# Nanobody variants against a halobacterial winged helix-turn-helix protein

Target sequence: MVERVSWLSPVDYEVLEFFESHDIVTSPKVLAANIDYDRQYVSKRCQTLLSSGLLEQPEDGLYRLSDLGRDFLAGDVEAEVIEEAGE

Starting nanobody (VHH) sequence: DVQLVESGGGLVQPGGSLRLSCAASGFTSSLRSMGWFRQAPGKEREFIGSILIRFGVPFYAVSEKGRFTISRDNSKNTLYLQMNSLRPEDTAVYYCAARAGPGSIRNAEYWGQGTLVTVSS

Predicted structure:
């Protein structure tokens, strides 16, 4: 089970779940189209998730789920760790 | 196919509390999120809050100031809205919504009929 993290929004979970389900490297444009959210909003959230360590960026403009992100979705990371990562 | 039925609405005095329920039935295993909305007469439908079913994590509209709490009983497929410190401006028809696909709860596929909450002395 995943505890509440104050800076996470519903879209962040949709982004993380998308990467968990598809195990791919992709762009905010493709993400937004698949999760039915605004592209600019998804792009902003991807940057926030990157800075927190929940996503990683193997190339400019391309993201994937980090090991921390995968562990977070599995409920294996305490919420306080993620709270501090988002500052 | 999913059916949502709200209950618990009624007349309450200012400062009072009320708990709304939304019972989900049918193909409920497909649901990803559920939420509460309200619509006062002559106004647009307003988002109150939602919950991500897999994670059990609630989210609230920025305008909500901590008077309302969303929770869900997985065993009963029932969403709750606890409303405290009610004011006349909370008078509205309250709607439950549910979404099976990805995306914002504002674009939910399933909607209940609504339950009327009236806050008046």
């Amino acid at each position: 089970m995943v505890e509440r993290v104050s800076w996470l929004s519903p879209v962040d979970y949709e982004v993380l779940e998308f990467f968990e389900s598809h195990d791919i490297v992709t762009s905010p444009k493709v993400l937004a189209a698949n999760i039915d959210y605004d592209r600019q909003y998804v792009s902003k959230r991807c940057q926030t998730l990157l800075s927190s360590g929940l996503l990683e960026q193997p190339e400019d403009g391309l993201y994937r789920l980090s090991d921390l992100g995968r562990d977070f979705l599995a409920g294996d990371v305490e919420a306080e760790v993620i709270e501090e990562a988002g500052e | 196919d999913v059916q949502l039925v709200e209950s618990g609405g009624g007349l309450v005095q200012p400062g009072g509390s009320l708990r709304l329920s939304c019972a989900a039935s049918g193909f409920t295993s497909s649901l990803r999120s559920m939420g509460w909305f309200r619509q006062a007469p002559g106004k647009e439908r307003e988002f109150i809050g939602s919950i991500l079913i897999r994670f059990g994590v609630p989210f609230y509209a920025v305008s909500e100031k901590g008077r309302f709490t969303i929770s869900r009983d997985n065993s009963k497929n029932t969403l709750y809205l606890q409303m405290n410190s009610l004011r006349p401006e909370d008078t509205a028809v309250y709607y439950c919504a549910a979404r099976a696909g990805p995306g914002s709860i504002r674009n939910a596929e399933y909607w209940g009929q609504g339950t009327l909450v009236t806050v008046s002395s």

The target is a winged helix-turn-helix protein from Halobacteria, or possibly one domain of it. Its site combines helical residues, including Pro10, Tyr13, Ile35, Leu73 and the acidic Glu14, Glu17 and Glu20, with loop residues such as Val2, Arg4, Ser9, Asp36 and Tyr37.

At the start, the binder's CDR1 forms salt bridges from Arg32 to target Glu14 and Glu17, while CDR2 covers the surface around target Tyr13. In CDR3, Arg99 pairs with target Asp36, Pro102 rests on target Ile35, and the Gly103 backbone hydrogen-bonds to target Glu14 and Ile35.

All structures and binding effects here come from computation, not from experiment. Numbering is sequential along each chain and follows no antibody scheme. Each trial changes one binder residue in the parent sequence, meaning the best design so far, and is compared with it.

## Trial 1: serine 104 to arginine

Ser104 in CDR3 lies against target Tyr37. With arginine here, predicted binding is reduced. The variant cannot be placed reliably on the target, so its contacts are unknown; the long, positive side chain may be hard to accommodate.

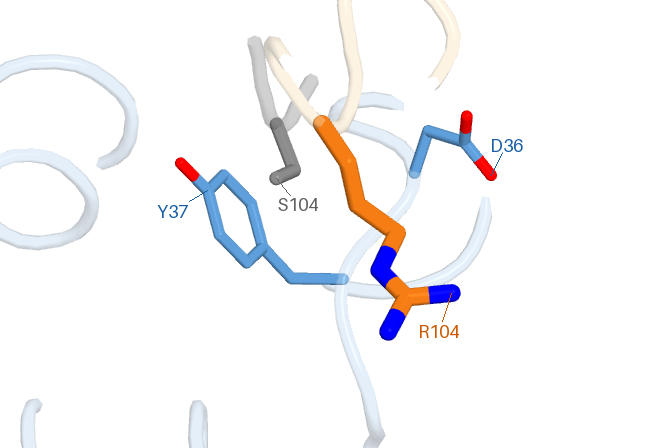
Serine 104 (gray) to arginine (orange) near target Asp36 and Tyr37 (blue), with the variant overlaid on the parent sequence's pose. Only one of the repeated predictions is pictured each time, with dashes for its possible hydrogen bonds; the discussion ignores those that don't recur across predictions.

## Trial 2: serine 104 to aspartate

The same serine beside target Tyr37 becomes aspartate. Predicted binding is greatly improved, and the change is carried forward. Asp104 still touches Tyr37, which gains a hydrogen bond from the binder's Gly103 backbone, and binder Arg54 settles against target Glu17. A short carboxylate may hold CDR3 in a favorable shape, since no salt bridge to the target accounts for the gain.

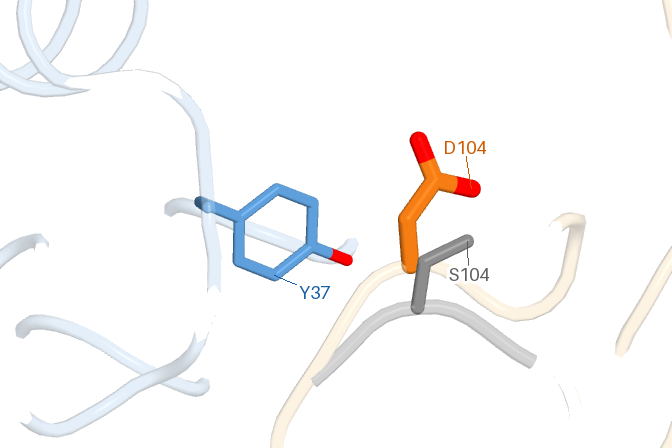
Serine 104 to aspartate, beside target Tyr37.

## Trial 3: arginine 106 to valine

Arg106 in CDR3 has no stable contact with the target. Valine leaves predicted binding essentially unchanged and is not kept. It finds no partner either, which suggests a tolerant position, although the Arg54 and Gly103 contacts gained in trial 2 disappear.

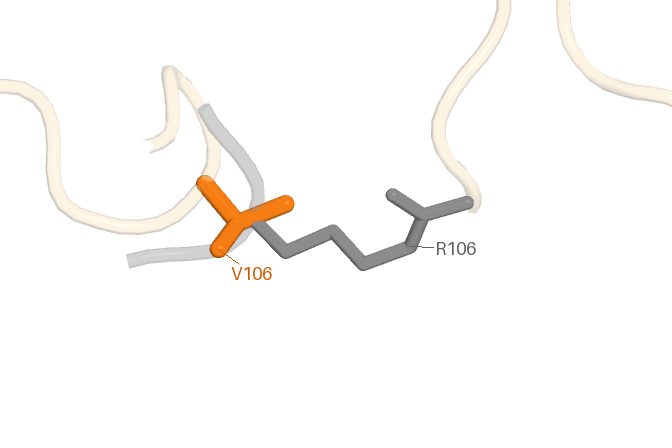
Arginine 106 to valine, with no target residue near enough to show.

## Trial 4: phenylalanine 55 to tyrosine

Phe55 in CDR2 sits among target Val2, Tyr13, Glu17 and Leu73. Adding a hydroxyl to its ring reduces predicted binding. Tyr55 loses Glu17 while retaining the other neighbors, and its polar tip probably suits this largely hydrophobic patch less well.

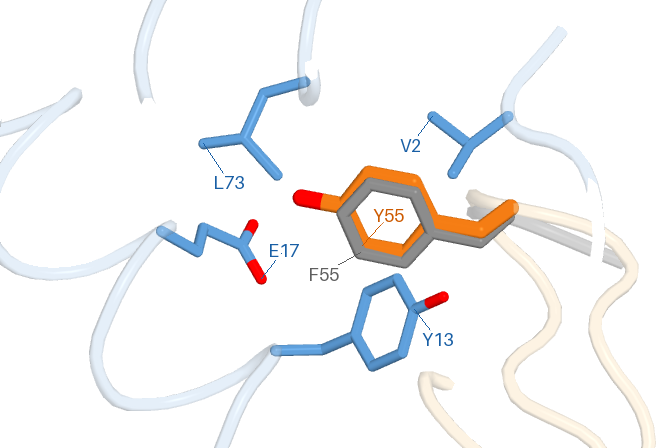
Phenylalanine 55 to tyrosine, among target Val2, Tyr13, Glu17 and Leu73.

## Trial 5: arginine 54 to tyrosine

Arg54 in CDR2 lies along target Glu17 and forms salt bridges with it and Glu20. Predicted binding is reduced when tyrosine takes its place. Tyr54 makes no lasting target contact, although binder Val57 now reaches target Tyr13. The likely cost is the loss of charge pairing with the acidic helix.

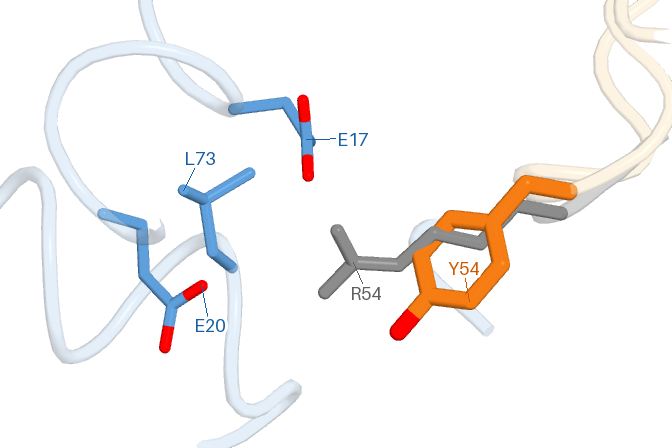
Arginine 54 to tyrosine, with target Glu17, Glu20 and Leu73.

## Trial 6: phenylalanine 59 to glutamine

In the parent sequence, Phe59 of CDR2 covers target Ser9, Pro10 and Tyr13. The glutamine variant has reduced predicted binding. Gln59 touches only Pro10, and the contacts gained in trial 2 are lost. A flexible polar chain seems a poor substitute for the ring's broad face.

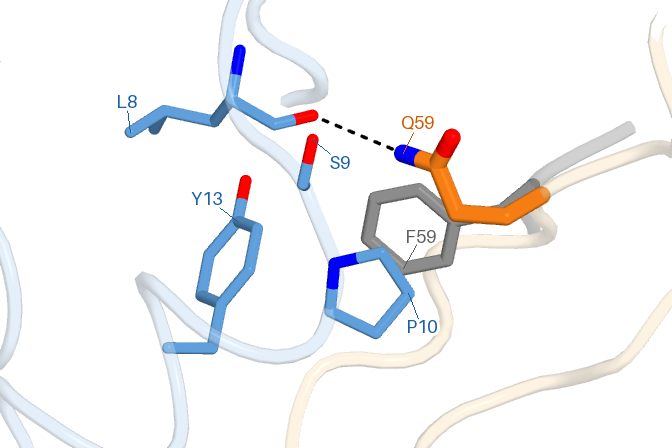
Phenylalanine 59 to glutamine, near target Leu8, Ser9, Pro10 and Tyr13.

## Trial 7: phenylalanine 59 to proline

Proline replaces the same ring over target Ser9, Pro10 and Tyr13. Predicted binding is reduced. Pro59 only grazes target Arg4. Elsewhere in the binder, Leu52 gains target Pro10, Val57 gains target Tyr13, and Phe55 loses target Val2. CDR2 appears to shift without making up for the missing ring.

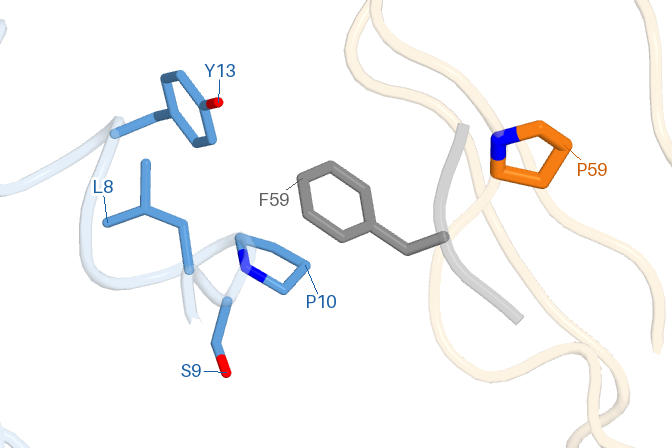
Phenylalanine 59 to proline, near target Leu8, Ser9, Pro10 and Tyr13.

## Trial 8: leucine 52 to tyrosine

Leu52 in CDR2 leans on target Tyr13. Tyrosine at this position reduces predicted binding. Tyr52 keeps that contact, reaches target Glu14 and hydrogen-bonds to target Glu17. However, binder Phe55 loses Glu17, and binder Gly103 loses its bond to target Tyr37. The larger residue may make its contacts at the expense of the surrounding fit.

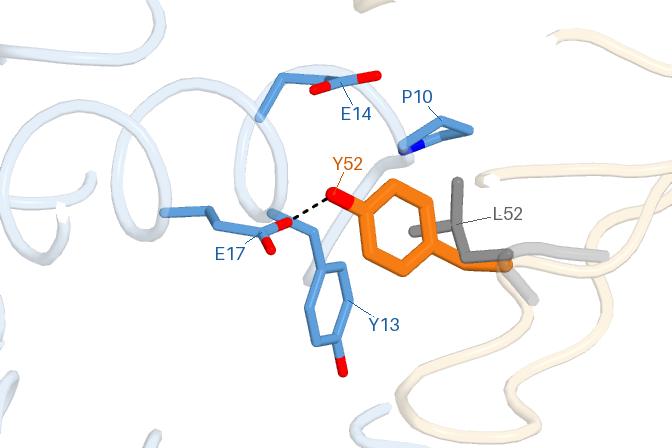
Leucine 52 to tyrosine, facing target Pro10, Tyr13, Glu14 and Glu17.

## Trial 9: glycine 56 to glutamate

Gly56 in CDR2 has no persistent partner on the target. With glutamate, predicted binding is about the same, and the parent sequence keeps glycine. Glu56 also lacks a partner and leaves the other contacts intact, perhaps because it faces solvent.

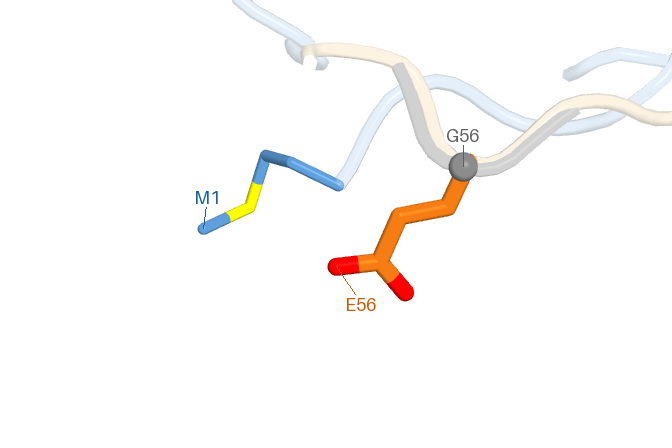
Glycine 56 to glutamate, near target Met1.

## Trial 10: phenylalanine 55 to isoleucine

Isoleucine replaces the ring that meets target Val2, Tyr13, Glu17 and Leu73. Predicted binding is sharply reduced, and no dependable arrangement of the complex emerges. Together with the tyrosine result, this suggests that the patch favors a side chain that is both flat and nonpolar.

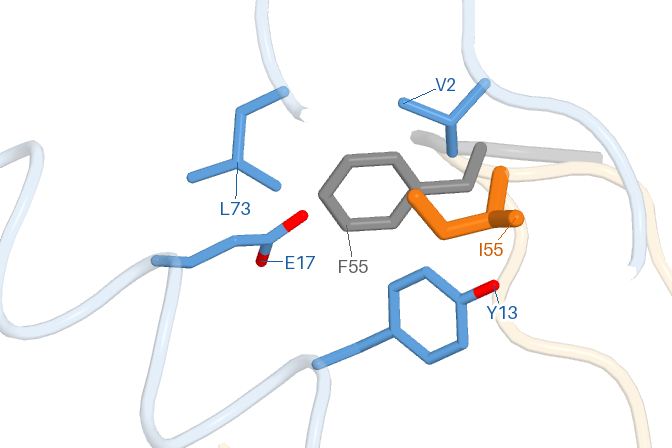
Phenylalanine 55 to isoleucine, with target Val2, Tyr13, Glu17 and Leu73.

## Trial 11: aspartate 104 to tyrosine

Asp104, which rests against target Tyr37, becomes tyrosine. The result is greatly reduced predicted binding. The variant's placement is too uncertain to assign contacts. As with arginine, bulk may be a problem, and any benefit of the carboxylate is also gone.

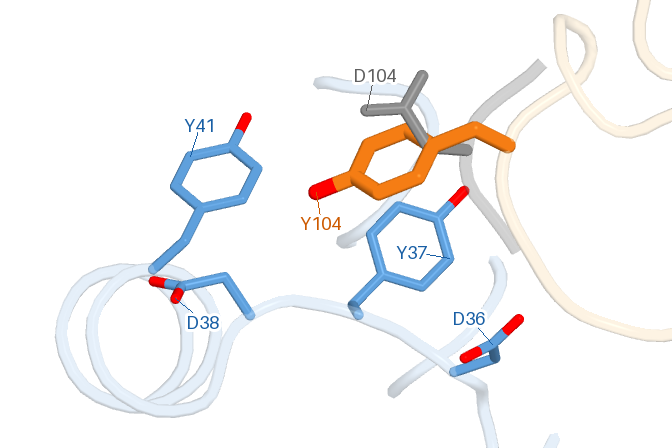
Aspartate 104 to tyrosine, near target Asp36, Tyr37, Asp38 and Tyr41.

## Trial 12: proline 58 to threonine

In the parent sequence, Pro58 of CDR2 only brushes target Arg4. Threonine improves predicted binding and joins Asp104 in the parent sequence. Thr58 makes a backbone hydrogen bond to Arg4, as proline does in the starting design. Removing proline's ring constraint may let the backbone adopt that geometry more easily.

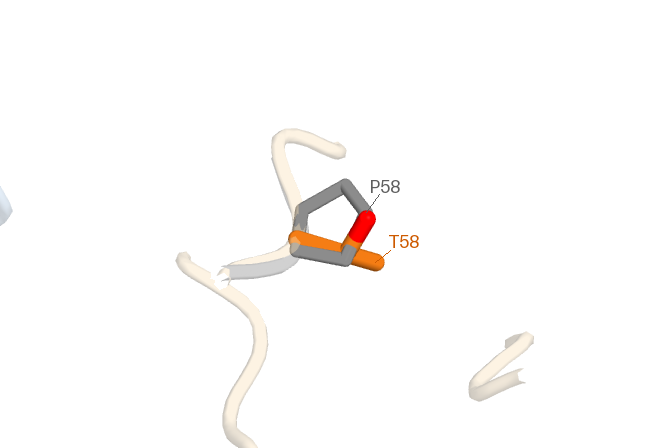
Proline 58 to threonine, shown without target residues.

## Trial 13: glycine 101 to serine

Gly101 in CDR3 makes no sustained contact with the target. Predicted binding is improved with serine, and this change is also carried forward. Ser101 gains no partner, so contacts do not explain the result. One possibility is that serine, being less flexible, steadies the loop leading into binder Pro102 and Gly103.

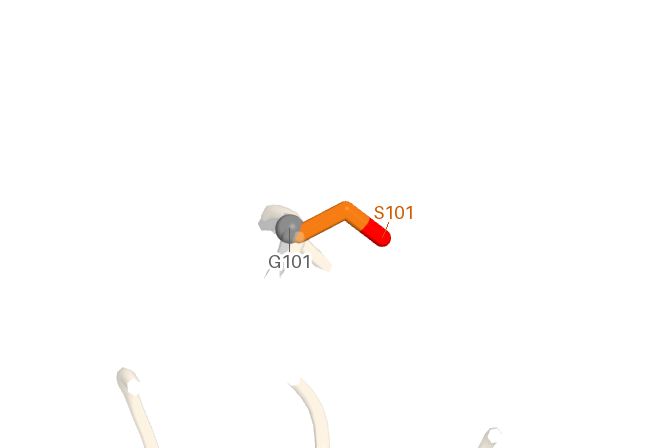
Glycine 101 to serine, with no target residue close enough to appear.

## Trial 14: phenylalanine 59 to tryptophan

Phe59 now spans target Arg4, Ser9, Pro10 and Tyr13. Enlarging it to tryptophan reduces predicted binding. Trp59 meets the same residues, but binder Phe55 loses target Val2, so the larger ring may nudge the rest of CDR2 out of place.

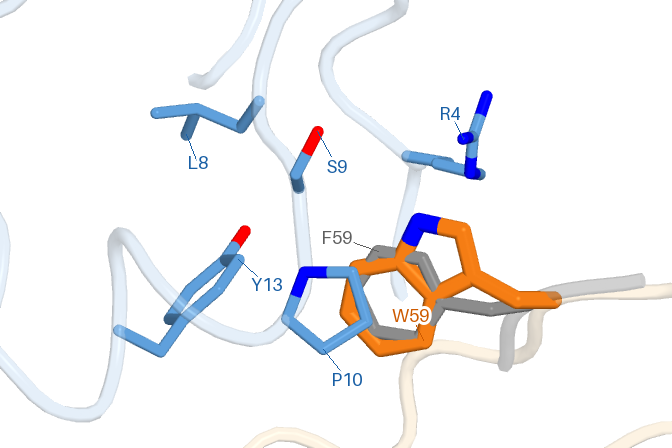
Phenylalanine 59 to tryptophan, with target Arg4, Leu8, Ser9, Pro10 and Tyr13.

## Trial 15: arginine 54 to lysine

Arg54 forms salt bridges with target Glu17 and Glu20, and lysine carries the same charge. Predicted binding is reduced. Lys54 keeps the bridges and lies against Glu17, while binder Val57 gains target Tyr13 and binder Gly103 loses its hydrogen bond to target Glu14. Charge alone seems insufficient, and arginine's reach and flat guanidinium group may position the binder better.

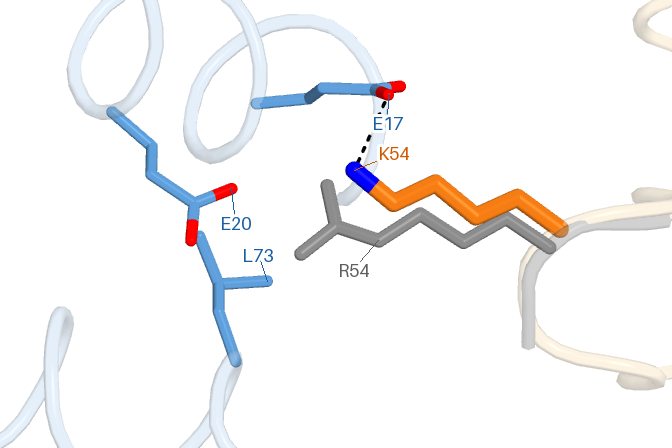
Arginine 54 to lysine, with target Glu17, Glu20 and Leu73.

## Trial 16: aspartate 104 to glycine

This change removes the side chain that contacts target Tyr37. Predicted binding is strongly reduced. Gly104 only skims target Asp36 and Tyr37. Avoiding bulk is apparently not enough, as glycine offers little packing surface and may loosen the loop.

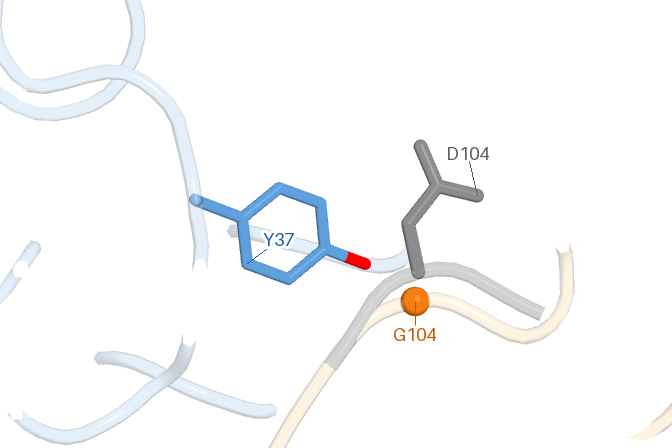
Aspartate 104 to glycine, beside target Tyr37.

## Trial 17: phenylalanine 59 to leucine

Leucine replaces the ring lying across target Arg4, Ser9, Pro10 and Tyr13. It greatly reduces predicted binding. Leu59 retains only Pro10, and binder Val57 trades target Arg4 for Tyr13. Hydrophobicity without the ring's shape appears inadequate here.

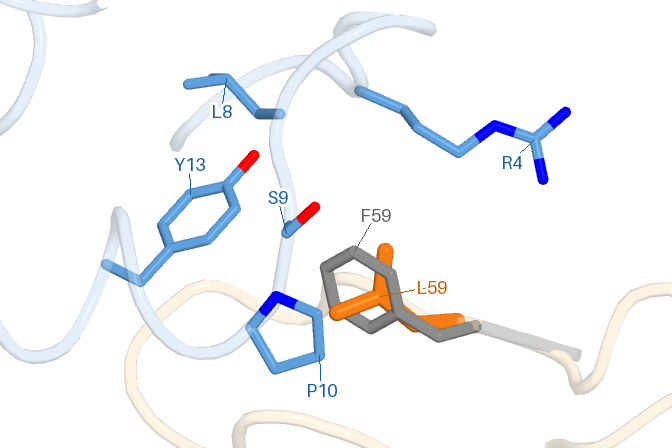
Phenylalanine 59 to leucine, with target Arg4, Leu8, Ser9, Pro10 and Tyr13.

## Trial 18: phenylalanine 59 to aspartate

Phe59, in contact with target Arg4, Ser9, Pro10 and Tyr13, becomes aspartate. Predicted binding is reduced. Asp59 touches Pro10 alone, binder Leu52 also reaches Pro10, and binder Val57 again moves from Arg4 to Tyr13. Lost ring packing is the likely cause, though the contacts do not explain why leucine costs more.

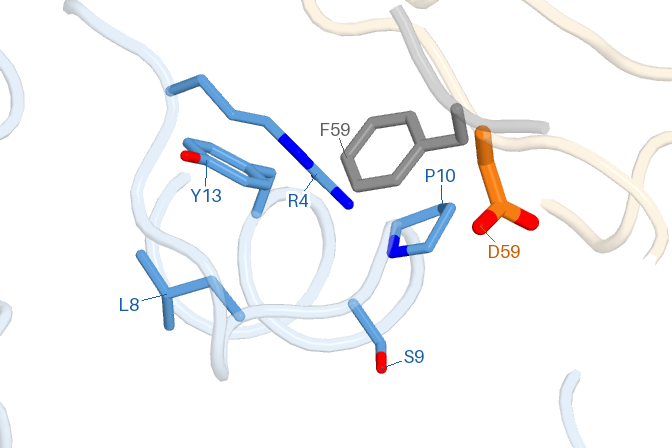
Phenylalanine 59 to aspartate, with target Arg4, Leu8, Ser9, Pro10 and Tyr13.

## The resulting design

The best design is that of trial 13, which combines serine 104 to aspartate, proline 58 to threonine and glycine 101 to serine. Its predicted binding is greatly improved over the start, and its interface is modelled with moderate confidence.

Final sequence: DVQLVESGGGLVQPGGSLRLSCAASGFTSSLRSMGWFRQAPGKEREFIGSILIRFGVTFYAVSEKGRFTISRDNSKNTLYLQMNSLRPEDTAVYYCAARASPGDIRNAEYWGQGTLVTVSS

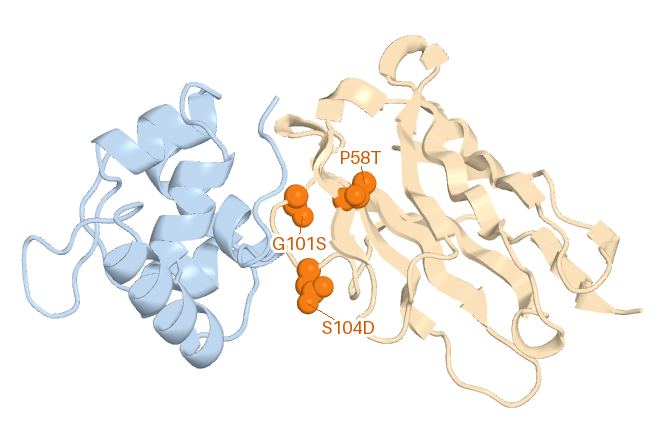
The final complex, with the target pale blue, the binder pale orange, and the changed side chains of Thr58, Ser101 and Asp104 as orange spheres.

## What this target wants from a binder

The predictions favor phenylalanines at binder positions 55 and 59, packed around target Tyr13 along with Leu52. They also favor arginine at 54, facing target Glu17 and Glu20. Binder Arg32 and Arg99 provide further salt bridges, and Val57, Pro102 and Gly103 add packing and backbone bonds, but no trial tests these positions.

Beside target Tyr37, a short acidic residue at binder position 104 gives the largest predicted gain. Threonine at 58 and serine at 101 also help, possibly through loop conformation. Positions 56 and 106 each tolerate the one substitute tried.

The predictions argue against bulky residues or glycine at 104, tyrosine at 52, and replacing Arg54, Phe55 or Phe59, even with close chemical relatives.